# Side-chain choices in a minibinder for Mediator subunit 15

The target is Mediator of RNA polymerase II transcription subunit 15, part of the Mediator coactivator complex. The sequence used here may represent a single domain.

Target sequence: MDVSGQETDWRSAAFRQKLVSQIEDAMRKAGVAHSKSSKDMESHVFLKAKTRDEYLSLVARLIIHFRDIHNKKSQASVSGKSSF

Starting minibinder, 69 residues: SMSAEELAREIVRDLLRSLPRARAARLGREQIELIEFYVRKNAGNMSREERRSERAFIRELRRLVEGLN

The two are predicted to dock like this:
């Protein structure tokens, strides 16, 4: 494991809470956020990731998943509105 | 309408454009497990259609990721 100082920053409470908030925002926009859902999702990612890069990649993929759900719902909704 | 299978294919294509094949397969498996966790924890708050869509997504993503191994 590389001993650079940057790796310990991704395990800090402040950094993790920032990512929890980003996941929550994406889940809320997709209409799927429930009590503690984003925190549970971040915790699951944190336990599985072995490096900073893996952690960030998994969080990004999770956010993209919920953004795709939102985009599909918005596209369907806009299509219904726009047809008039 | 957009299918869960099309979304799974888009994700695998994107992973392969960004990462070596072995790492893409690893992240794909981890994403499957992550979405399975999401469905298990939130099933009571999901509609039947939402659950079916996520299960179709997981099934197709798993099939594609296993093809990378």
């Amino acid at each position: 494991m590389d001993v650079s100082g940057q790796e310990t920053d991704w395990r800090s409470a402040a950094f993790r809470q920032k990512l929890v908030s980003q996941i929550e925002d994406a889940m809320r926009k997709a209409g799927v956020a429930h009590s503690k859902s984003s925190k549970d999702m971040e915790s699951h990612v944190f336990l599985k990731a072995k490096t900073r890069d893996e952690y960030l990649s998994l969080v990004a993929r999770l956010i993209i998943h919920f953004r795709d759900i939102h985009n599909k719902k918005s596209q369907a909704s806009v299509s219904g509105k726009s047809s008039f | 309408s957009m299918s869960a299978e099309e979304l799974a294919r888009e994700i695998v294509r994107d992973l392969l454009r960004s990462l070596p094949r072995a790492r893409a397969a690893r992240l794909g498996r981890e994403q499957i497990e992550l979405i399975e966790f999401y469905v298990r924890k939130n099933a009571g708050n999901m509609s039947r259609e939402e659950r079916r869509s996520e299960r179709a997504f997981i099934r197709e993503l798993r099939r594609l990721v296993e093809g990378l191994n």

The site is mostly helical. It combines nonpolar target residues (Met41, Val45, Leu58, Leu62, Phe66) with histidines (His44, His65 and, in a loop, His34) and charged groups such as Asp40, Lys48, Glu54 and Arg61. The binder meets it mainly with helix 2, assisted by helices 1 and 3.

All structures here are computed rather than measured, and every verdict on binding is a prediction drawn from the modeled interface. Each candidate is made from, and compared with, the parent, meaning the best design so far. Changes are always in the binder.

## 1. p.Ile35Thr

Ile35, on binder helix 2, rests against target His65. With threonine in its place, the candidate ranks far lower and is set aside. It cannot be placed reliably on the target, so its contacts are unknown. A smaller, more polar side chain probably removes needed nonpolar surface.

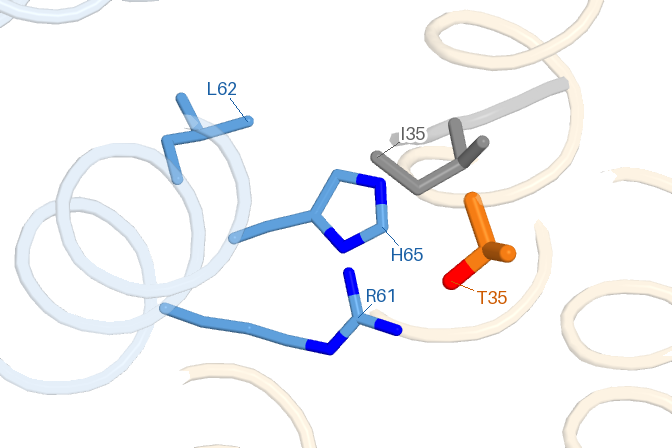
The change p.Ile35Thr near target Arg61, Leu62 and His65, with the old side chain gray, the new one orange and target residues blue. Throughout, dashed lines are the polar contacts of just the one model drawn; the discussion ignores those that don't recur across predictions.

## 2. p.Asn42Glu

Asn42, further along helix 2, only grazes target His34 and Ser37. Glutamate is predicted to destabilize the complex severely, and the parent stays. No dependable binding arrangement emerges. The light original contacts do not explain so large a loss, though added length or charge may fit poorly here.

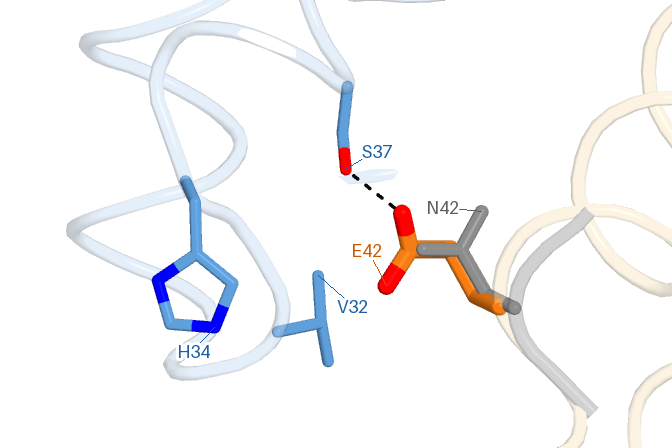
The change p.Asn42Glu beside target Val32, His34 and Ser37.

## 3. p.Asn45Phe

Asn45 of helix 2 lies against His34 in a target loop. Predicted affinity rises with phenylalanine, and this candidate becomes the parent. Phe45 keeps the same partner, so the likely benefit is a broader, aromatic surface against the histidine ring.

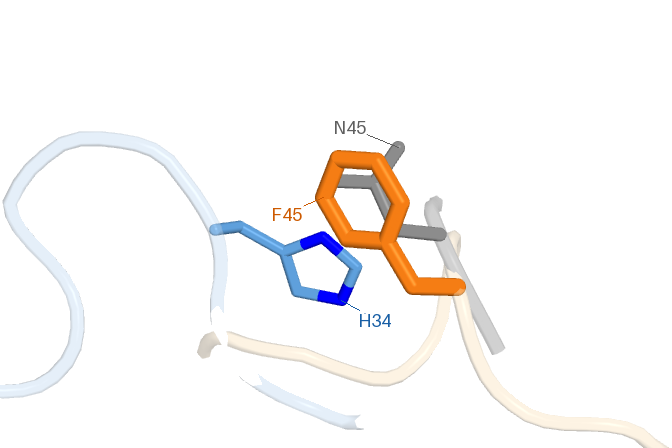
The change p.Asn45Phe next to target His34.

## 4. p.Ile35Phe

Phenylalanine replaces Ile35, the helix 2 residue touching target His65. The candidate outperforms the parent in silico by a wide margin and succeeds it, carrying both Phe35 and Phe45.

The new ring reaches target Leu62 as well as His65. Binder Gln31 also gains contact with target Leu58, while binder Arg26 stops resting against target Lys50. Taken with the threonine result, this suggests a nonpolar space that isoleucine only partly fills.

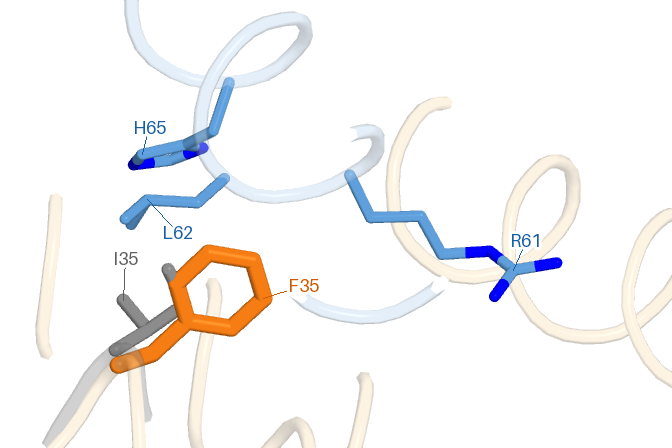
The change p.Ile35Phe among target Arg61, Leu62 and His65.

## 5. p.Glu33Arg and p.Phe37Arg

Both changes lie on helix 2, where Glu33 forms a salt bridge with target Lys48 and Phe37 covers target Asp40, Met41 and His44. Predicted affinity falls steeply, and neither change is kept.

Arg33 puts a positive charge near Lys48. Arg37 forms a salt bridge with Asp40 and a hydrogen bond with His44 but leaves Met41, and binder Glu30 loses target Leu58. Repulsion, lost aromatic packing or both may outweigh the new polar contacts.

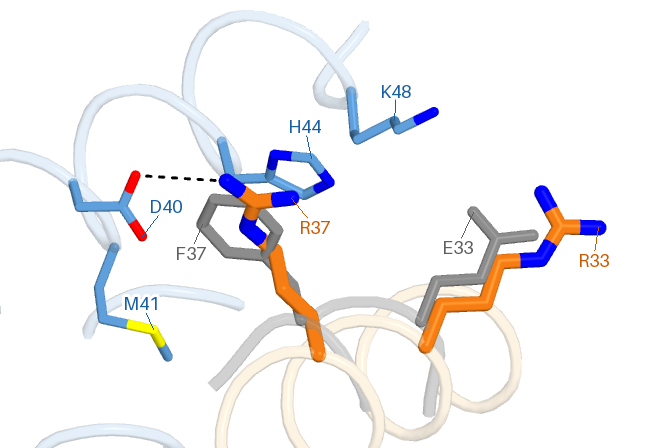
The changes p.Phe37Arg and p.Glu33Arg with target Asp40, Met41, His44 and Lys48.

## 6. p.Phe57Glu

Phe57 reaches from helix 3 to target His65. The glutamate candidate underperforms badly in silico, so Phe57 remains. No trustworthy model of the complex results. A charged group is probably a poor substitute for a ring that covers His65 and may also support the binder's fold.

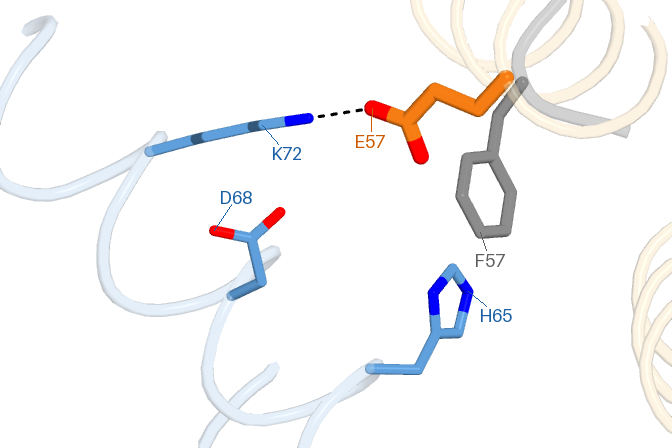
The change p.Phe57Glu near target His65, Asp68 and Lys72.

## 7. p.Ile11Phe

Ile11, on helix 1, makes glancing contact with target Arg61. Phenylalanine here ranks far lower and is dropped. The ring does settle against Arg61, but the binder shifts, separating its Leu27 from target Glu54 and its Glu30 from target Leu58. The extra bulk seems to buy a local contact at the expense of helix 2's fit.

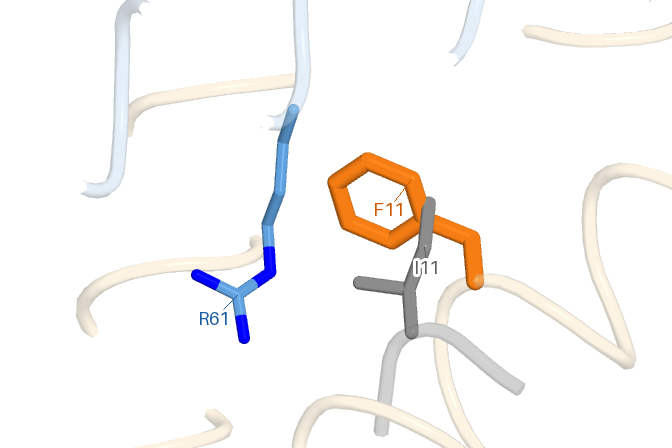
The change p.Ile11Phe beside target Arg61.

## 8. p.Glu33Arg

This time Glu33, the helix 2 salt-bridge partner of target Lys48, changes alone. Predicted affinity is essentially unchanged, and the parent stays. Arg33 just brushes target His44, while binder Arg26 and Leu34 gain contact with target Lys50 and Met41, respectively. The salt bridge thus appears dispensable, which points to p.Phe37Arg, alone or in combination, as the trouble in candidate 5.

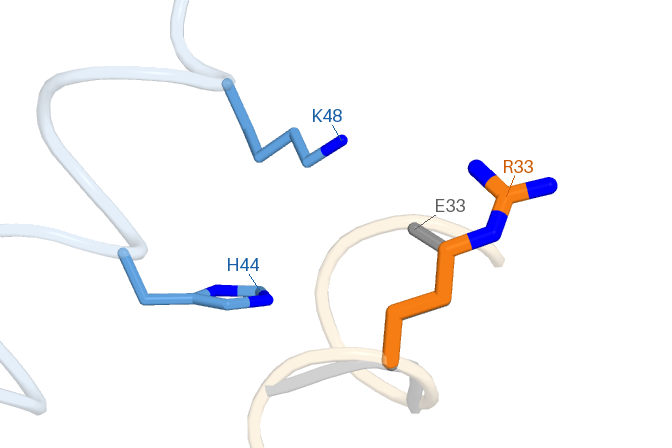
The change p.Glu33Arg with target His44 and Lys48.

## 9. p.Glu30Leu and p.Ile32Val

On helix 2, Glu30 leans on target Leu58, whereas Ile32 has no consistent target partner. Together the changes are predicted to stabilize the complex, and both enter the new parent.

Leu30 still meets Leu58, and Val32 remains without a partner. Binder Arg26 now lies against target Lys50 and Glu54, and binder Ile11 takes over from Leu15 against target Arg61. Leucine plausibly suits a nonpolar neighbor better than glutamate does, but neither change is tested alone, so the gain belongs to the pair.

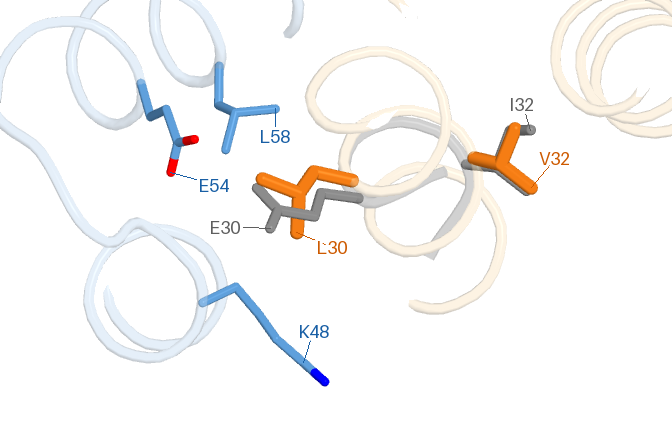
The changes p.Glu30Leu and p.Ile32Val with target Lys48, Glu54 and Leu58.

## 10. p.Lys41Ala

Lys41 of helix 2 only skims target His34. The alanine candidate ranks about level with the parent and is not adopted. Its contact with His34 is equally faint, suggesting that lysine's length and charge contribute little.

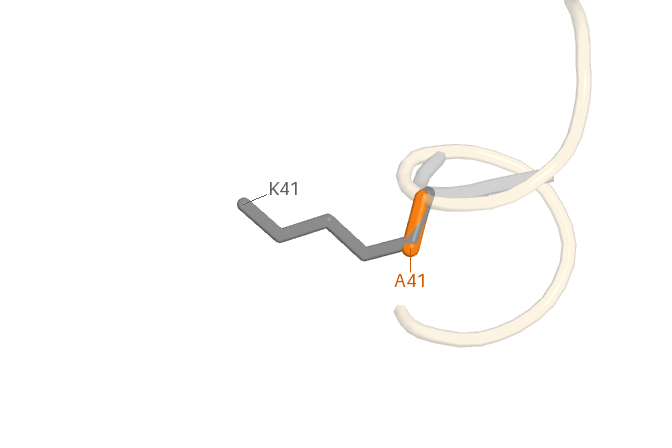
The change p.Lys41Ala, with no target residue near enough to be drawn.

## 11. p.Glu10Asp

Glu10 sits on helix 1 without lasting contact with the target. Shortening it to aspartate makes no clear difference in silico, and the parent is retained. Asp10 likewise finds no partner, and the preserved charge probably makes the exchange easy to tolerate.

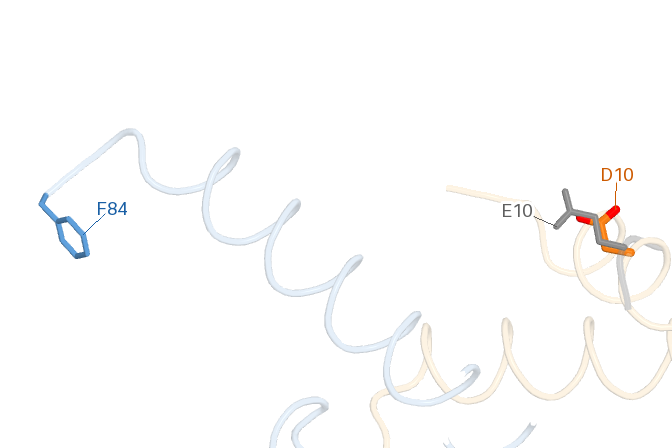
The change p.Glu10Asp, shown with target Phe84.

## 12. p.Tyr38Phe

Tyr38 on helix 2 nestles against target Met41 and Phe66. Predicted affinity holds steady without its hydroxyl, so the parent keeps tyrosine. Phe38 preserves those contacts and adds target Val32. The ring, it seems, does most of the work.

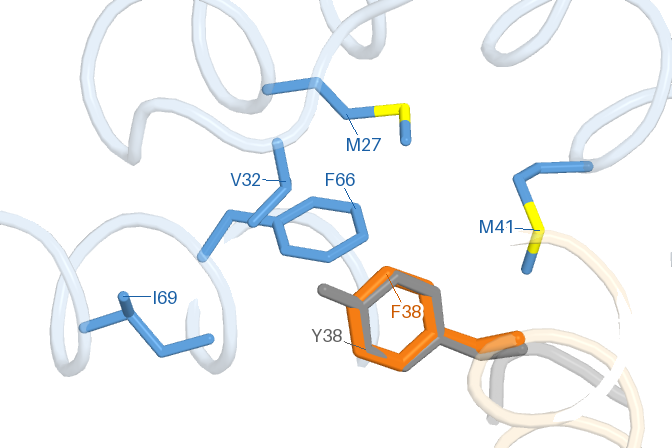
The change p.Tyr38Phe among target Met27, Val32, Met41, Phe66 and Ile69.

## 13. p.Leu34Tyr

Leu34 of helix 2 is surrounded by target Met41, His44, Val45, Leu58 and Leu62. Tyrosine underperforms in silico and is not carried forward.

Tyr34 keeps these neighbors and hydrogen-bonds to the backbone of Leu58. Binder Asp14 gains a salt bridge with target Arg61, while binder Leu27 loses target Ser57. The contacts alone do not explain the decline, but a large ring with a polar tip may crowd this mostly nonpolar pocket.

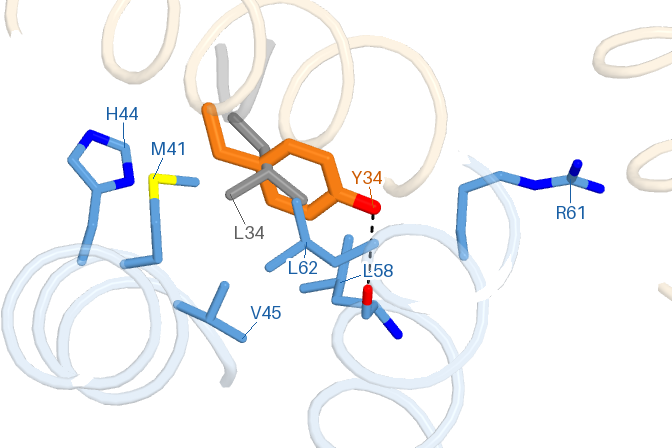
The change p.Leu34Tyr amid target Met41, His44, Val45, Leu58, Arg61 and Leu62.

## 14. p.Leu30Lys and p.Phe35Tyr

In the parent's helix 2, Leu30 touches target Leu58, and Phe35 now lies against target Arg61 and His65. The double change ranks far lower and is discarded. Its placement on the target is too uncertain to assign contacts. Both changes add polar groups where nonpolar side chains met the target, and shielding either from water could be costly, but their effects cannot be separated.

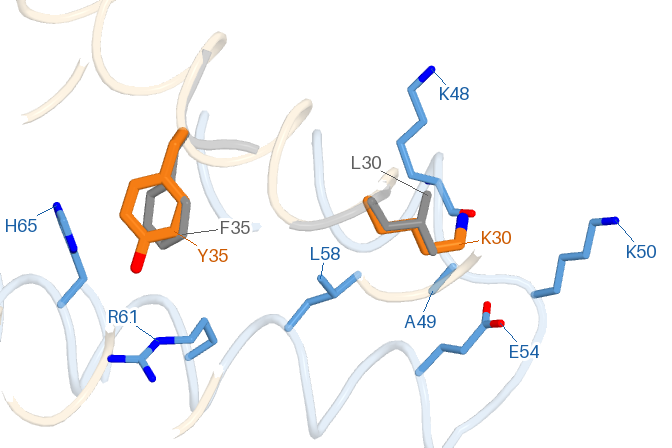
The changes p.Phe35Tyr and p.Leu30Lys, overlaid on the parent's pose, with target Lys48, Ala49, Lys50, Glu54, Leu58, Arg61 and His65.

## 15. p.Gln31Asp

Gln31, on helix 2, contacts target Leu58 and Arg61. With aspartate, the predicted stability of the complex hardly moves, and the parent stands. Asp31 forms a salt bridge with Arg61 but no longer reaches Leu58, so the gain and the loss may cancel.

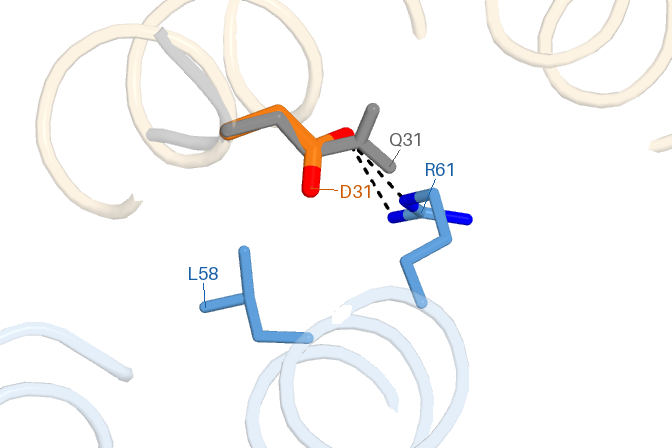
The change p.Gln31Asp beside target Leu58 and Arg61.

## 16. p.Phe37Tyr

Phe37 of helix 2 spans target Asp40, Met41 and His44. Tyrosine roughly matches it in silico and is not adopted. Tyr37 retains Met41 and His44 but loses Asp40, and binder Leu34 slips away from Met41. Unlike the arginine in candidate 5, tyrosine preserves an aromatic face, which may be what this surface needs.

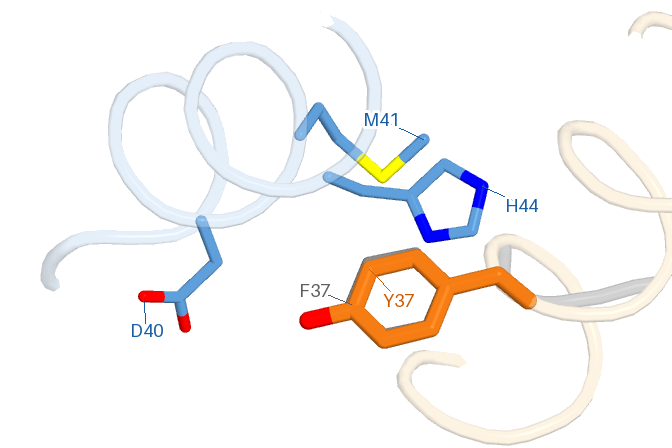
The change p.Phe37Tyr near target Asp40, Met41 and His44.

## 17. p.Leu7Tyr and p.Gln31Thr

Leu7 on helix 1 lightly touches target Asp68, while Gln31 on helix 2 meets target Leu58 and Arg61. The candidate ranks about even with the parent, which stays.

Tyr7 hydrogen-bonds to target His65, and Thr31 only grazes Leu58 and Arg61. Binder Asp14 gains a salt bridge with Arg61, and binder Phe35 reaches target Leu62. These additions may offset looser packing at position 31, or each change may simply matter little.

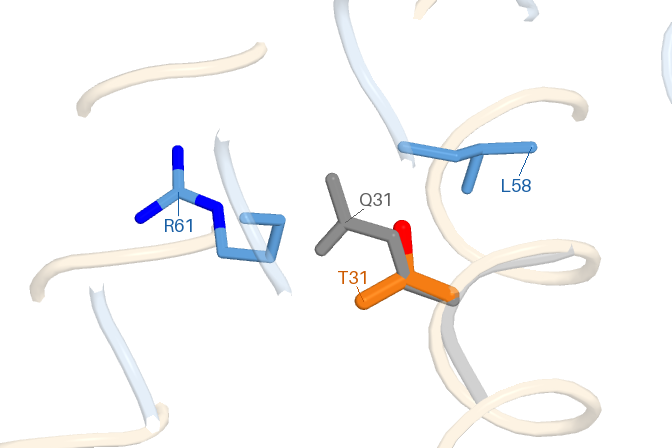
The change p.Gln31Thr with target Leu58 and Arg61.

## What the predictions favor

The best design is candidate 9, which carries p.Glu30Leu, p.Ile32Val, p.Ile35Phe and p.Asn45Phe. It ranks far higher than the start, and its interface is predicted with confidence.

Final sequence: SMSAEELAREIVRDLLRSLPRARAARLGRLQVELFEFYVRKNAGFMSREERRSERAFIRELRRLVEGLN

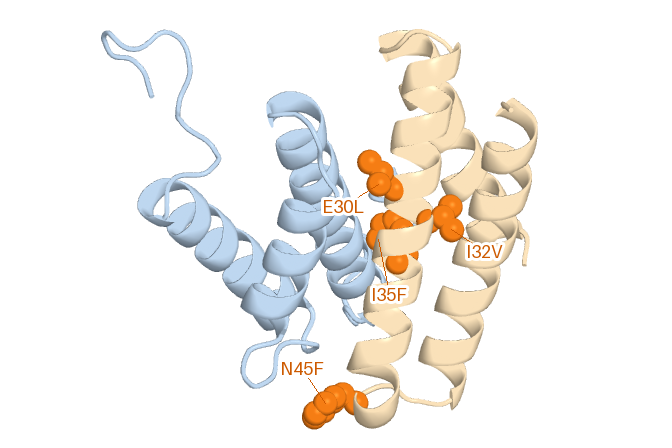
The whole final complex, with the target pale blue, the binder pale orange and side chains that differ from the start as orange spheres.

The predictions favor a binder whose helix 2 presents a nonpolar, aromatic face. Leucine at position 34 suits the pocket around target Val45, Leu58 and Leu62 better than tyrosine does. Phenylalanine is preferred at position 35, beside target His65, and at position 45, against target His34. Binder Phe57 supports the His65 contact from helix 3. Positions 37 and 38 accept phenylalanine or tyrosine over target Met41. Leucine at position 30 is favored too, though only tested together with Val32.

Charge pairing appears less decisive: neither removing the salt bridge at binder position 33 nor adding one at 31 clearly moves predicted affinity. The predictions argue against threonine at 35, glutamate at 42 or 57, and the larger rings tried at 11 and 34. Arginine at 37, lysine at 30 and tyrosine at 35 are suspect, although each appears only in a double change. Overall, this target seems to reward well-fitted nonpolar side chains more than extra hydrogen bonds or salt bridges.